# Fitting an antibody Fv to an ArsR-type helix-turn-helix protein

A methionine on one of the target's helices marks this site, offering a flexible, oily side chain to the antibody's heavy chain. Beyond it, the helix ends in a short loop beside a pair of strands. The target is an HTH ArsR-type domain-containing protein from Bacteroidota, and the sequence may represent just one domain. Every structure and binding effect described here is computed, not measured.

Target sequence: MKKKNTDIFGALADPNRRKILMLLSAGILSVSALAEQFEVSRPAISKHIKVLEENNLVTVTDQGRERLCELQQQGFLELYDWIKFYDAFWNEKFNNLENYLNKDL

Starting heavy and light variable domains: VH: QVQLVQSGAEVKKPGSSVKVSCKASGDTFLNLIVSWVRQAPGQGLEWMGGIIVFYDFANYAPKFQDTVTITADKSTNTVYMEMRSLRSEDTAVYYCASFPAGPRASQALDPWGQGTLVTVSS VL: QSALTQPASVSGSPGQSITISCTGTSSNVGFGNSVSWYQQHPGKAPKLMIFDVSKRPSGVSNRFSGSKSGNTASLTISGLQVEDEADYYCSSHDSNTLYLVFGGGTKLTVL

Numbering runs sequentially along each chain, without an antibody numbering scheme, and binder residues are labelled heavy or light. At the start, heavy Ile52, Tyr55 and Phe57 gather around target Met22, and heavy Gly102 makes a backbone hydrogen bond with target Ser25. Heavy Arg104 forms a salt bridge with target Glu70, while light Ser95 and Asn96 hydrogen-bond to target Ser30. Each mutant is compared with the parent sequence, meaning the best design up to that point.

## Heavy tyrosine 55 to aspartate, heavy glutamine 107 to serine

The predicted effect of these edits on binding is strongly negative. In CDR-H2, heavy Asp55 still lies against target Met22, but places a charge beside a nonpolar side chain, which may be costly. In CDR-H3, heavy Ser107 loses glutamine's faint contact with target Ala26 and Gly27. Neither edit is kept.

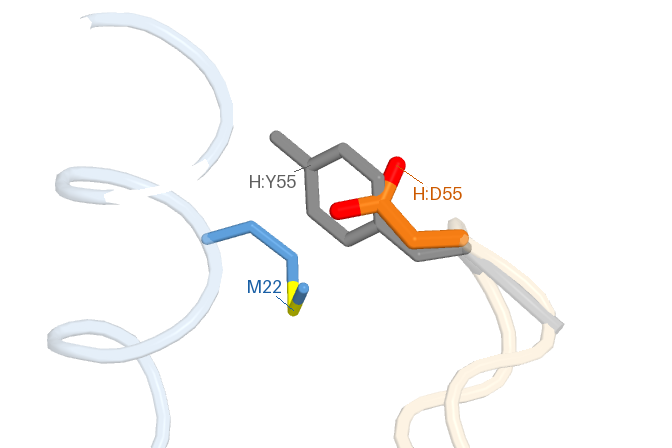
Heavy tyrosine 55 to aspartate beside target Met22, with the old side chain gray, the new one orange and target residues blue. Each close-up shows one of several predicted models, with close polar atoms joined by dashes; the text follows the consensus of the predictions, so the two can differ.

## Heavy tyrosine 55 to methionine, heavy phenylalanine 99 to tyrosine

Next to the parent sequence, this mutant is predicted to bind far worse. Heavy Tyr55 rests on target Met22 in the parent, and heavy Phe99 grazes target Ala26. The mutant cannot be placed reliably on the target, so no new contacts explain the loss, and it is dropped.

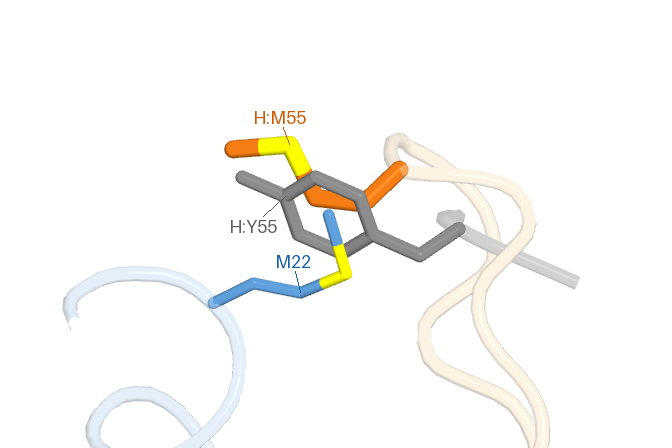
Heavy tyrosine 55 to methionine, shown with target Met22.

## Heavy isoleucine 33 to threonine, heavy proline 103 to serine

The heavy Thr33/Ser103 mutant is predicted to bind the target worse and is set aside. Isoleucine in CDR-H1 covers target Ala26, whereas the smaller, more polar threonine finds no stable partner. Heavy Ser103 exchanges proline's slight touch on target Leu71 for one on target Ser25. Lost nonpolar contact is a plausible cause.

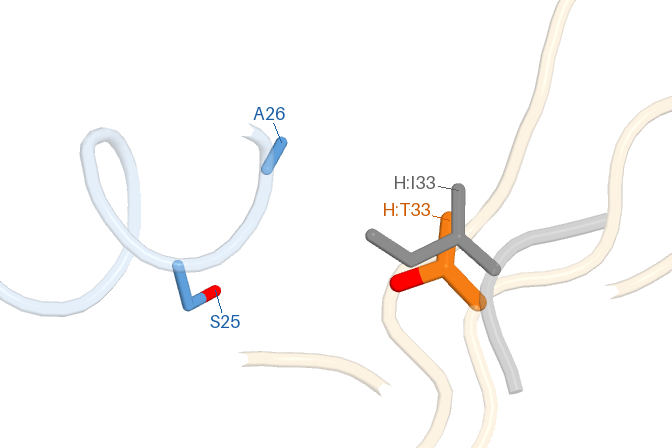
Heavy isoleucine 33 to threonine near target Ser25 and Ala26.

## Heavy phenylalanine 99 to tyrosine, light aspartate 94 to glycine

These edits are expected to leave binding about as it is, and the parent stays. Either ring at heavy 99 only brushes target Ala26, and light 94 has no lasting target contact before or after. Since heavy Tyr99 seems tolerated here, heavy Met55 becomes the likelier cause of the loss when those two were paired.

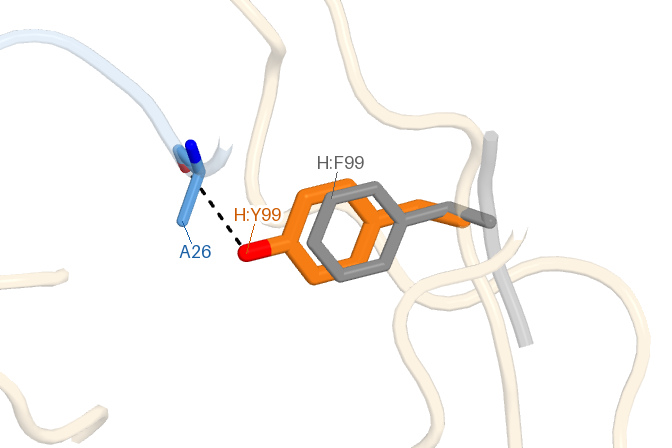
Heavy phenylalanine 99 to tyrosine beside target Ala26.

## Heavy tyrosine 55 to isoleucine, light serine 95 to glycine

Carrying heavy Ile55 and light Gly95, the binder is predicted to engage the target far less readily. The parent uses these positions to contact target Met22 and hydrogen-bond to target Ser30. Glycine retains the backbone groups for those bonds but may loosen CDR-L3. Without a dependable model of the complex, that remains a guess. Both edits are discarded.

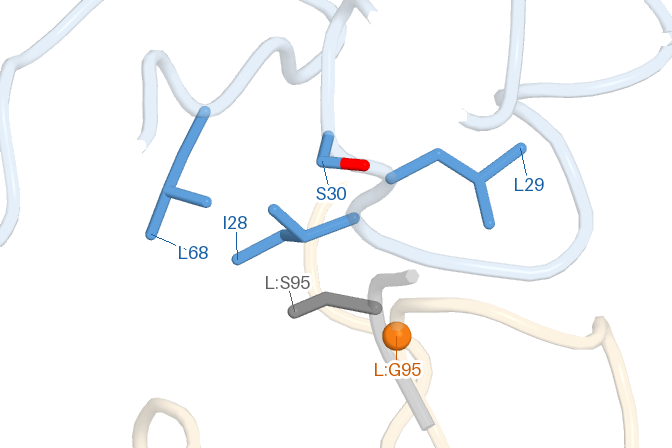
Light serine 95 to glycine among target Ile28, Leu29, Ser30 and Leu68.

## Heavy proline 103 to isoleucine, light leucine 98 to methionine

With these edits, the binder is predicted to grip the target better. Where proline only skims target Leu71, heavy Ile103 settles against target Leu71, Gln73 and Phe76. Light Met98 keeps leucine's contacts with target Leu29 and Gln37 but leaves Leu23, and light Ser95 gains contact with target Leu29.

Heavy Arg104 loses its contact and salt bridge with target Glu70. Covering the nonpolar patch at target Leu71 and Phe76 may outweigh that, though neither edit is tested alone. This mutant becomes the parent sequence.

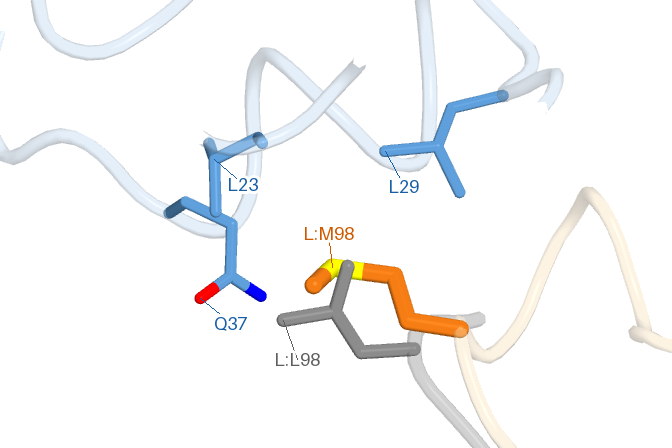
Light leucine 98 to methionine with target Leu23, Leu29 and Gln37.

## Heavy glycine 102 to alanine, light phenylalanine 31 to histidine, light asparagine 96 to aspartate

The computed effect of this trio on binding is negative, and none is retained. Heavy Ala102 loses the backbone hydrogen bond with target Ser25. In CDR-L1, light His31 adds a hydrogen bond to target Gln63 but gives up phenylalanine's contact with target Thr61. Light Asp96 still bonds to target Ser30, yet brings a negative charge near target Glu66. Any of these could contribute.

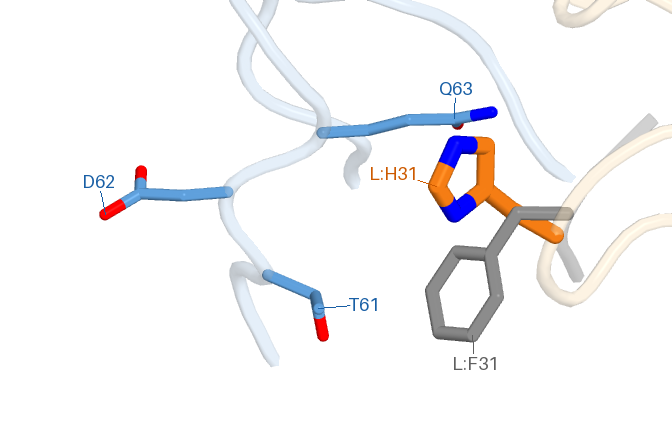
Light phenylalanine 31 to histidine near target Thr61, Asp62 and Gln63.

## Heavy alanine 101 to asparagine, light aspartate 94 to proline

Compared with the parent sequence, this mutant is predicted to bind far worse and is rejected. Heavy Ala101 sits snugly against target Ser25, which asparagine hardly reaches. Light Pro94, like aspartate, stays marginal to the interface. The hydrogen bonds from heavy Gly102 to target Ser25 and from light Asn96 to target Ser30 both disappear, suggesting that the binding loops are displaced.

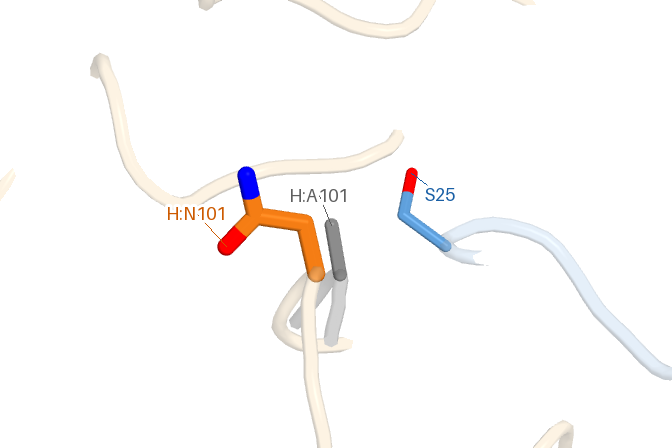
Heavy alanine 101 to asparagine beside target Ser25.

## Light phenylalanine 31 to tyrosine, histidine 93 to proline and aspartate 94 to glutamate

This mutant binds the target far worse in the prediction, so the parent stands. Light Tyr31 shifts from target Thr61 and Gln63 to Ile28 and Leu68. Light Pro93 abandons histidine's contacts with target Gly27 and Leu29, and light Glu94 loses a faint touch on Leu29. Light Ser95 also leaves target Leu29, and light Asn96 loses its bond to target Ser30. Proline may be distorting CDR-L3.

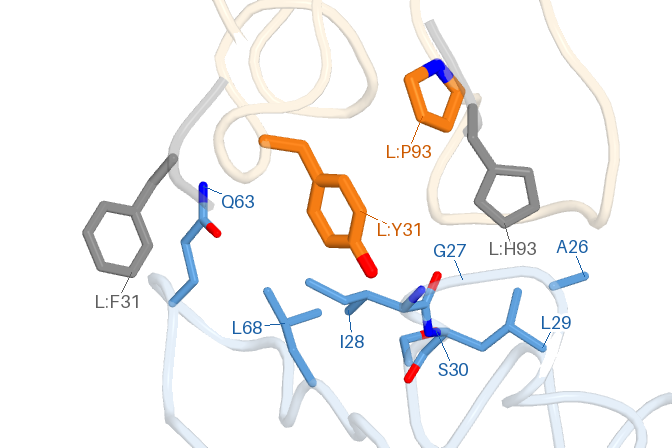
Light phenylalanine 31 to tyrosine and histidine 93 to proline, with target Gly27, Ile28, Leu29, Gln63 and Leu68.

## Heavy alanine 105 to proline, light phenylalanine 31 to tyrosine, light asparagine 33 to aspartate

These edits are expected to weaken binding and are not carried forward. Heavy Pro105 extends alanine's contact with target Ala26 to Gly27, and the salt bridge from heavy Arg104 to target Glu70 returns. Light Tyr31 keeps target Gln63 while trading Thr61 for Ile28 and Leu68. Light 33 remains off the target, and light Ser95 slips from target Leu29. These mixed changes do not clearly explain the decline.

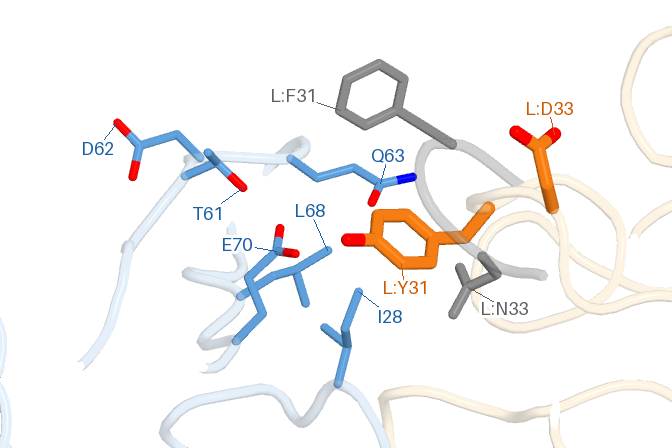
Light phenylalanine 31 to tyrosine and asparagine 33 to aspartate, with target Ile28, Thr61, Gln63 and Leu68.

## Heavy tyrosine 55 to glycine, light serine 95 to phenylalanine

Carrying heavy Gly55 and light Phe95, the binder is predicted to engage the target more readily. Phenylalanine preserves serine's backbone bonding with target Ser30 and its contacts with target Ile28 and Leu29, and reaches on to Glu66 and Leu68. An aromatic ring plausibly suits this largely nonpolar surface.

Heavy Gly55 nearly lets go of target Met22, but heavy Ile52 gains target Ala26 and heavy Phe57 gains target Lys19, perhaps because CDR-H2 can settle differently. The credit cannot be divided, and both edits enter the parent sequence.

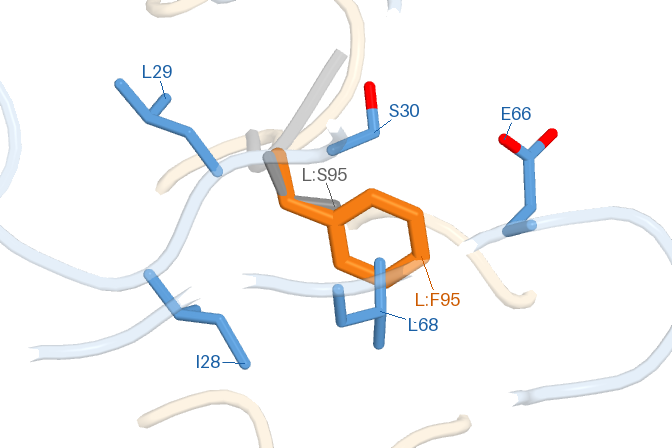
Light serine 95 to phenylalanine among target Ile28, Leu29, Ser30, Glu66 and Leu68.

## Heavy glycine 55 to asparagine, light phenylalanine 31 to arginine, light phenylalanine 95 to leucine

With these edits, the binder is predicted to grip the target far worse. They remove both light-chain rings that meet target Leu68 in the parent and add a side chain near target Met22. The mutant has no trustworthy placement, so lost aromatic packing is only a possible explanation. The parent is unchanged.

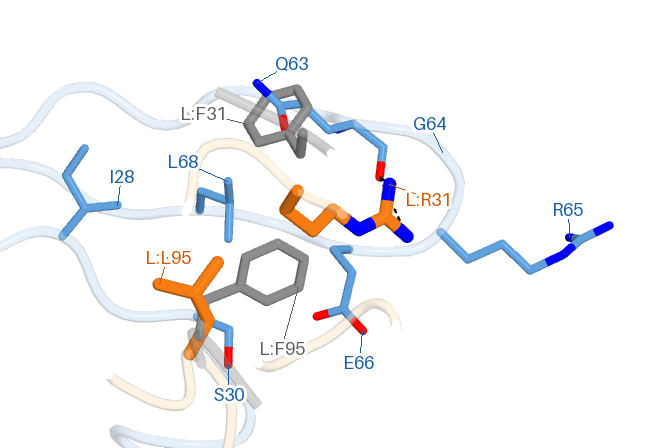
Light phenylalanine 95 to leucine and phenylalanine 31 to arginine, with target Ile28, Ser30, Gln63, Glu66 and Leu68.

## Heavy glycine 102 to asparagine, heavy isoleucine 103 to arginine

The modelled effect of this pair on binding is strongly negative, and it is dropped. The complex is too uncertain to assign new contacts. Judging from the parent, asparagine may crowd the backbone's approach to target Ser25, while arginine would bring a charge to target Leu71 and Phe76, where isoleucine rests.

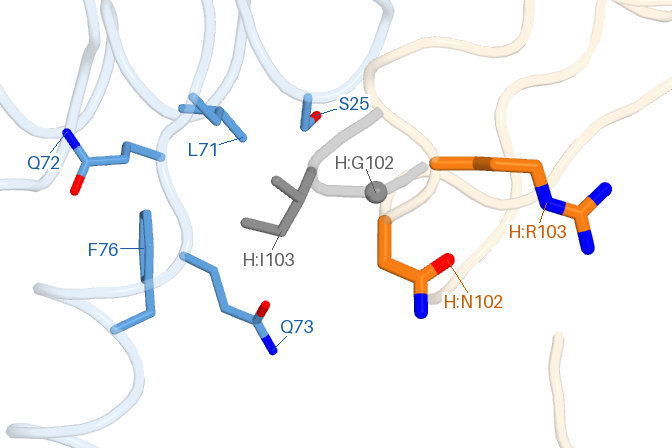
Heavy isoleucine 103 to arginine and glycine 102 to asparagine, laid onto the parent's pose with target Ser25, Leu71 and Phe76.

## Heavy isoleucine 33 to valine, heavy phenylalanine 99 to tyrosine

Next to the parent sequence, this mutant is predicted to bind about equally well, so it is not adopted. Both positions stay against target Ala26, and heavy Tyr99 adds a hydrogen bond to its backbone. Heavy Gln107 gains target Gly27 and light Phe95 gains contact with target Ser30, while heavy Phe57 leaves target Lys19 and heavy Ala105 leaves target Ala26. The gains and losses appear to cancel.

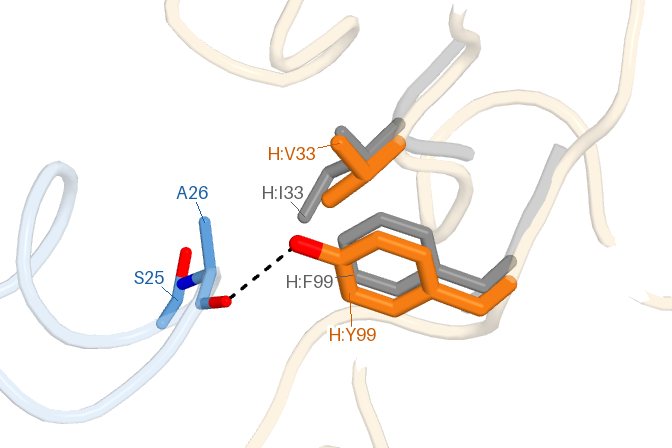
Heavy isoleucine 33 to valine and phenylalanine 99 to tyrosine beside target Ser25 and Ala26.

## Heavy isoleucine 103 to serine, light methionine 98 to leucine

The heavy Ser103/light Leu98 mutant is predicted to bind far worse and is discarded. Leucine maintains methionine's contacts with target Leu29 and Gln37, but serine loses target Leu71 and Phe76. Heavy Ile52, Phe57 and Ala101 also release target Ala26, Lys19 and Ser25, respectively. This pattern suggests that heavy Ile103 helps seat the heavy chain, although its edit is not isolated.

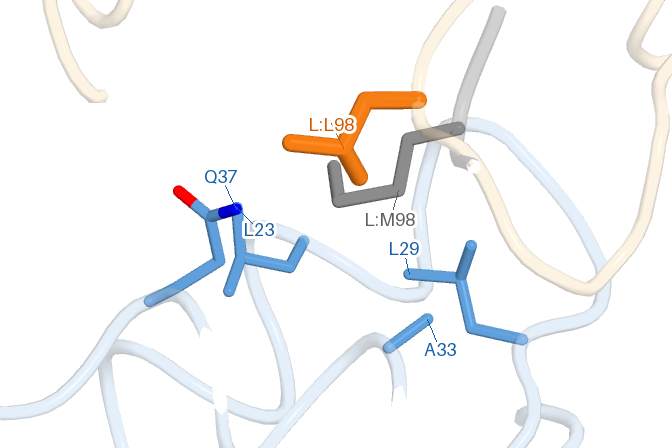
Light methionine 98 to leucine with target Leu23, Leu29, Ala33 and Gln37.

## Heavy asparagine 31 to leucine, isoleucine 33 to valine and alanine 105 to proline

These edits are expected to improve binding, and all pass into the parent sequence. Heavy 31 has no persistent target contact in either form, and heavy Val33 keeps target Ala26. Heavy Pro105 again spans target Ala26 and Gly27, while heavy Arg104 now lies against target Glu70. Proline may steady CDR-H3, but its earlier appearance, alongside light Tyr31 and Asp33, came with a predicted loss, so it cannot take sole credit.

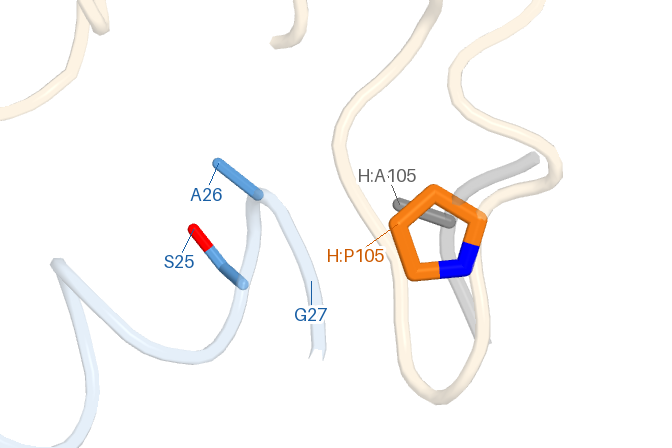
Heavy alanine 105 to proline near target Ser25, Ala26 and Gly27.

## Heavy arginine 104 to asparagine, heavy proline 105 to arginine, light methionine 98 to tryptophan

Carrying these edits, the binder is predicted to engage the target far less readily. Heavy Asn104 cannot replace the salt bridge and only grazes target Glu70. Heavy Arg105 leaves target Ala26 and Gly27, so moving the charge along the loop offers no apparent rescue. Light Trp98 retains target Leu29 but loses Gln37, and heavy Ile52 and Phe57 lose target Leu23 and Gln37, respectively. None of the edits is kept.

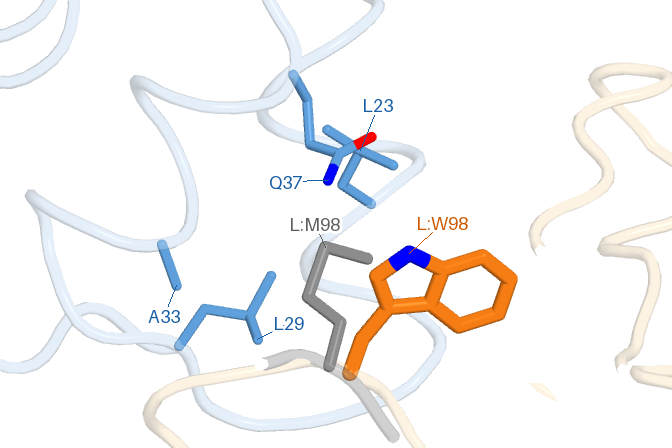
Light methionine 98 to tryptophan with target Leu23, Leu29, Ala33 and Gln37.

## Heavy glycine 55 to aspartate, light phenylalanine 31 to serine

With this pair, the binder is predicted to grip the target worse, and the parent remains. Heavy Asp55 makes fuller contact with target Met22 than glycine, but again sets a charge against it. Heavy Ile52 loses target Leu23, and heavy Phe57 loses target Gln37. Light Ser31 gives up target Leu68 and scarcely reaches Gln63, probably for want of size.

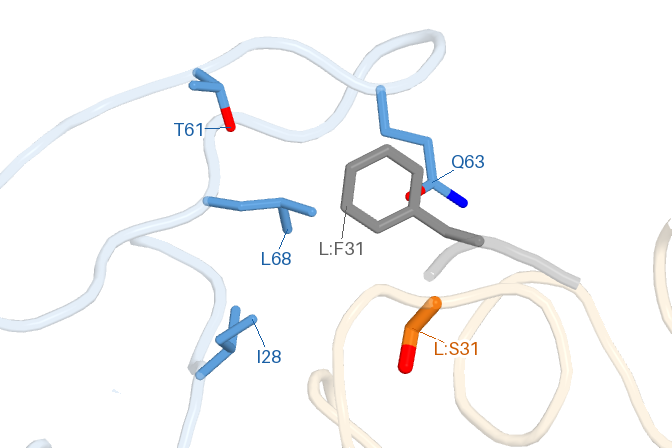
Light phenylalanine 31 to serine near target Ile28, Thr61, Gln63 and Leu68.

## The resulting design

The best design carries heavy Leu31, Val33, Gly55, Ile103 and Pro105, with light Phe95 and Met98. It is predicted to bind far better than the starting antibody, and its interface is modelled with confidence.

Final sequence: VH: QVQLVQSGAEVKKPGSSVKVSCKASGDTFLLLVVSWVRQAPGQGLEWMGGIIVFGDFANYAPKFQDTVTITADKSTNTVYMEMRSLRSEDTAVYYCASFPAGIRPSQALDPWGQGTLVTVSS VL: QSALTQPASVSGSPGQSITISCTGTSSNVGFGNSVSWYQQHPGKAPKLMIFDVSKRPSGVSNRFSGSKSGNTASLTISGLQVEDEADYYCSSHDFNTMYLVFGGGTKLTVL

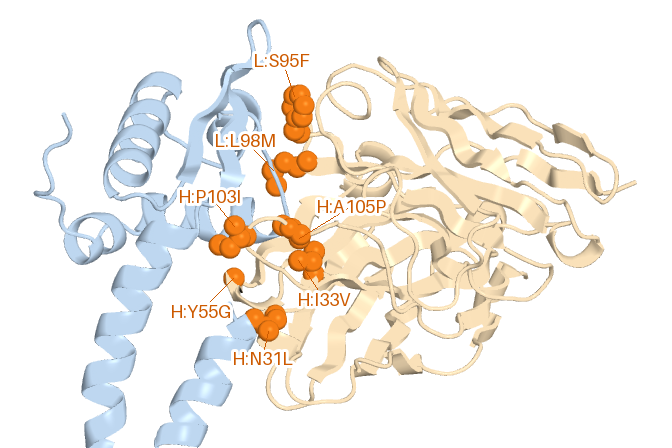
The whole final complex, with the target pale blue, the binder pale orange and side chains that differ from the start as orange spheres.

## What this target wants from a binder

The predictions favor nonpolar coverage organized around backbone hydrogen bonds, though every edit is judged in combination. On the target's helix, heavy Ile52 and Phe57 cover Met22 and Leu23, with glycine at heavy 55 in the best design. Target Ala26 suits the nonpolar heavy Val33, Phe99 and Pro105. Small heavy Ala101 and Gly102 let the backbone bond to target Ser25. Heavy 103 favors a hydrophobic residue such as isoleucine against target Leu71 and Phe76, followed by arginine facing target Glu70.

In the light chain, the predictions favor phenylalanine at 31 and 95 around target Leu68, and methionine at 98 against target Leu29 and Gln37. The backbone of light 95 and a neutral light Asn96 hold target Ser30.

The same predictions argue against negative charge beside target Met22 or Glu66, larger residues at heavy 101 and 102, serine or arginine at heavy 103, and proline at light 93 or 94. Every mutant that replaces light Phe31 is also predicted to bind worse.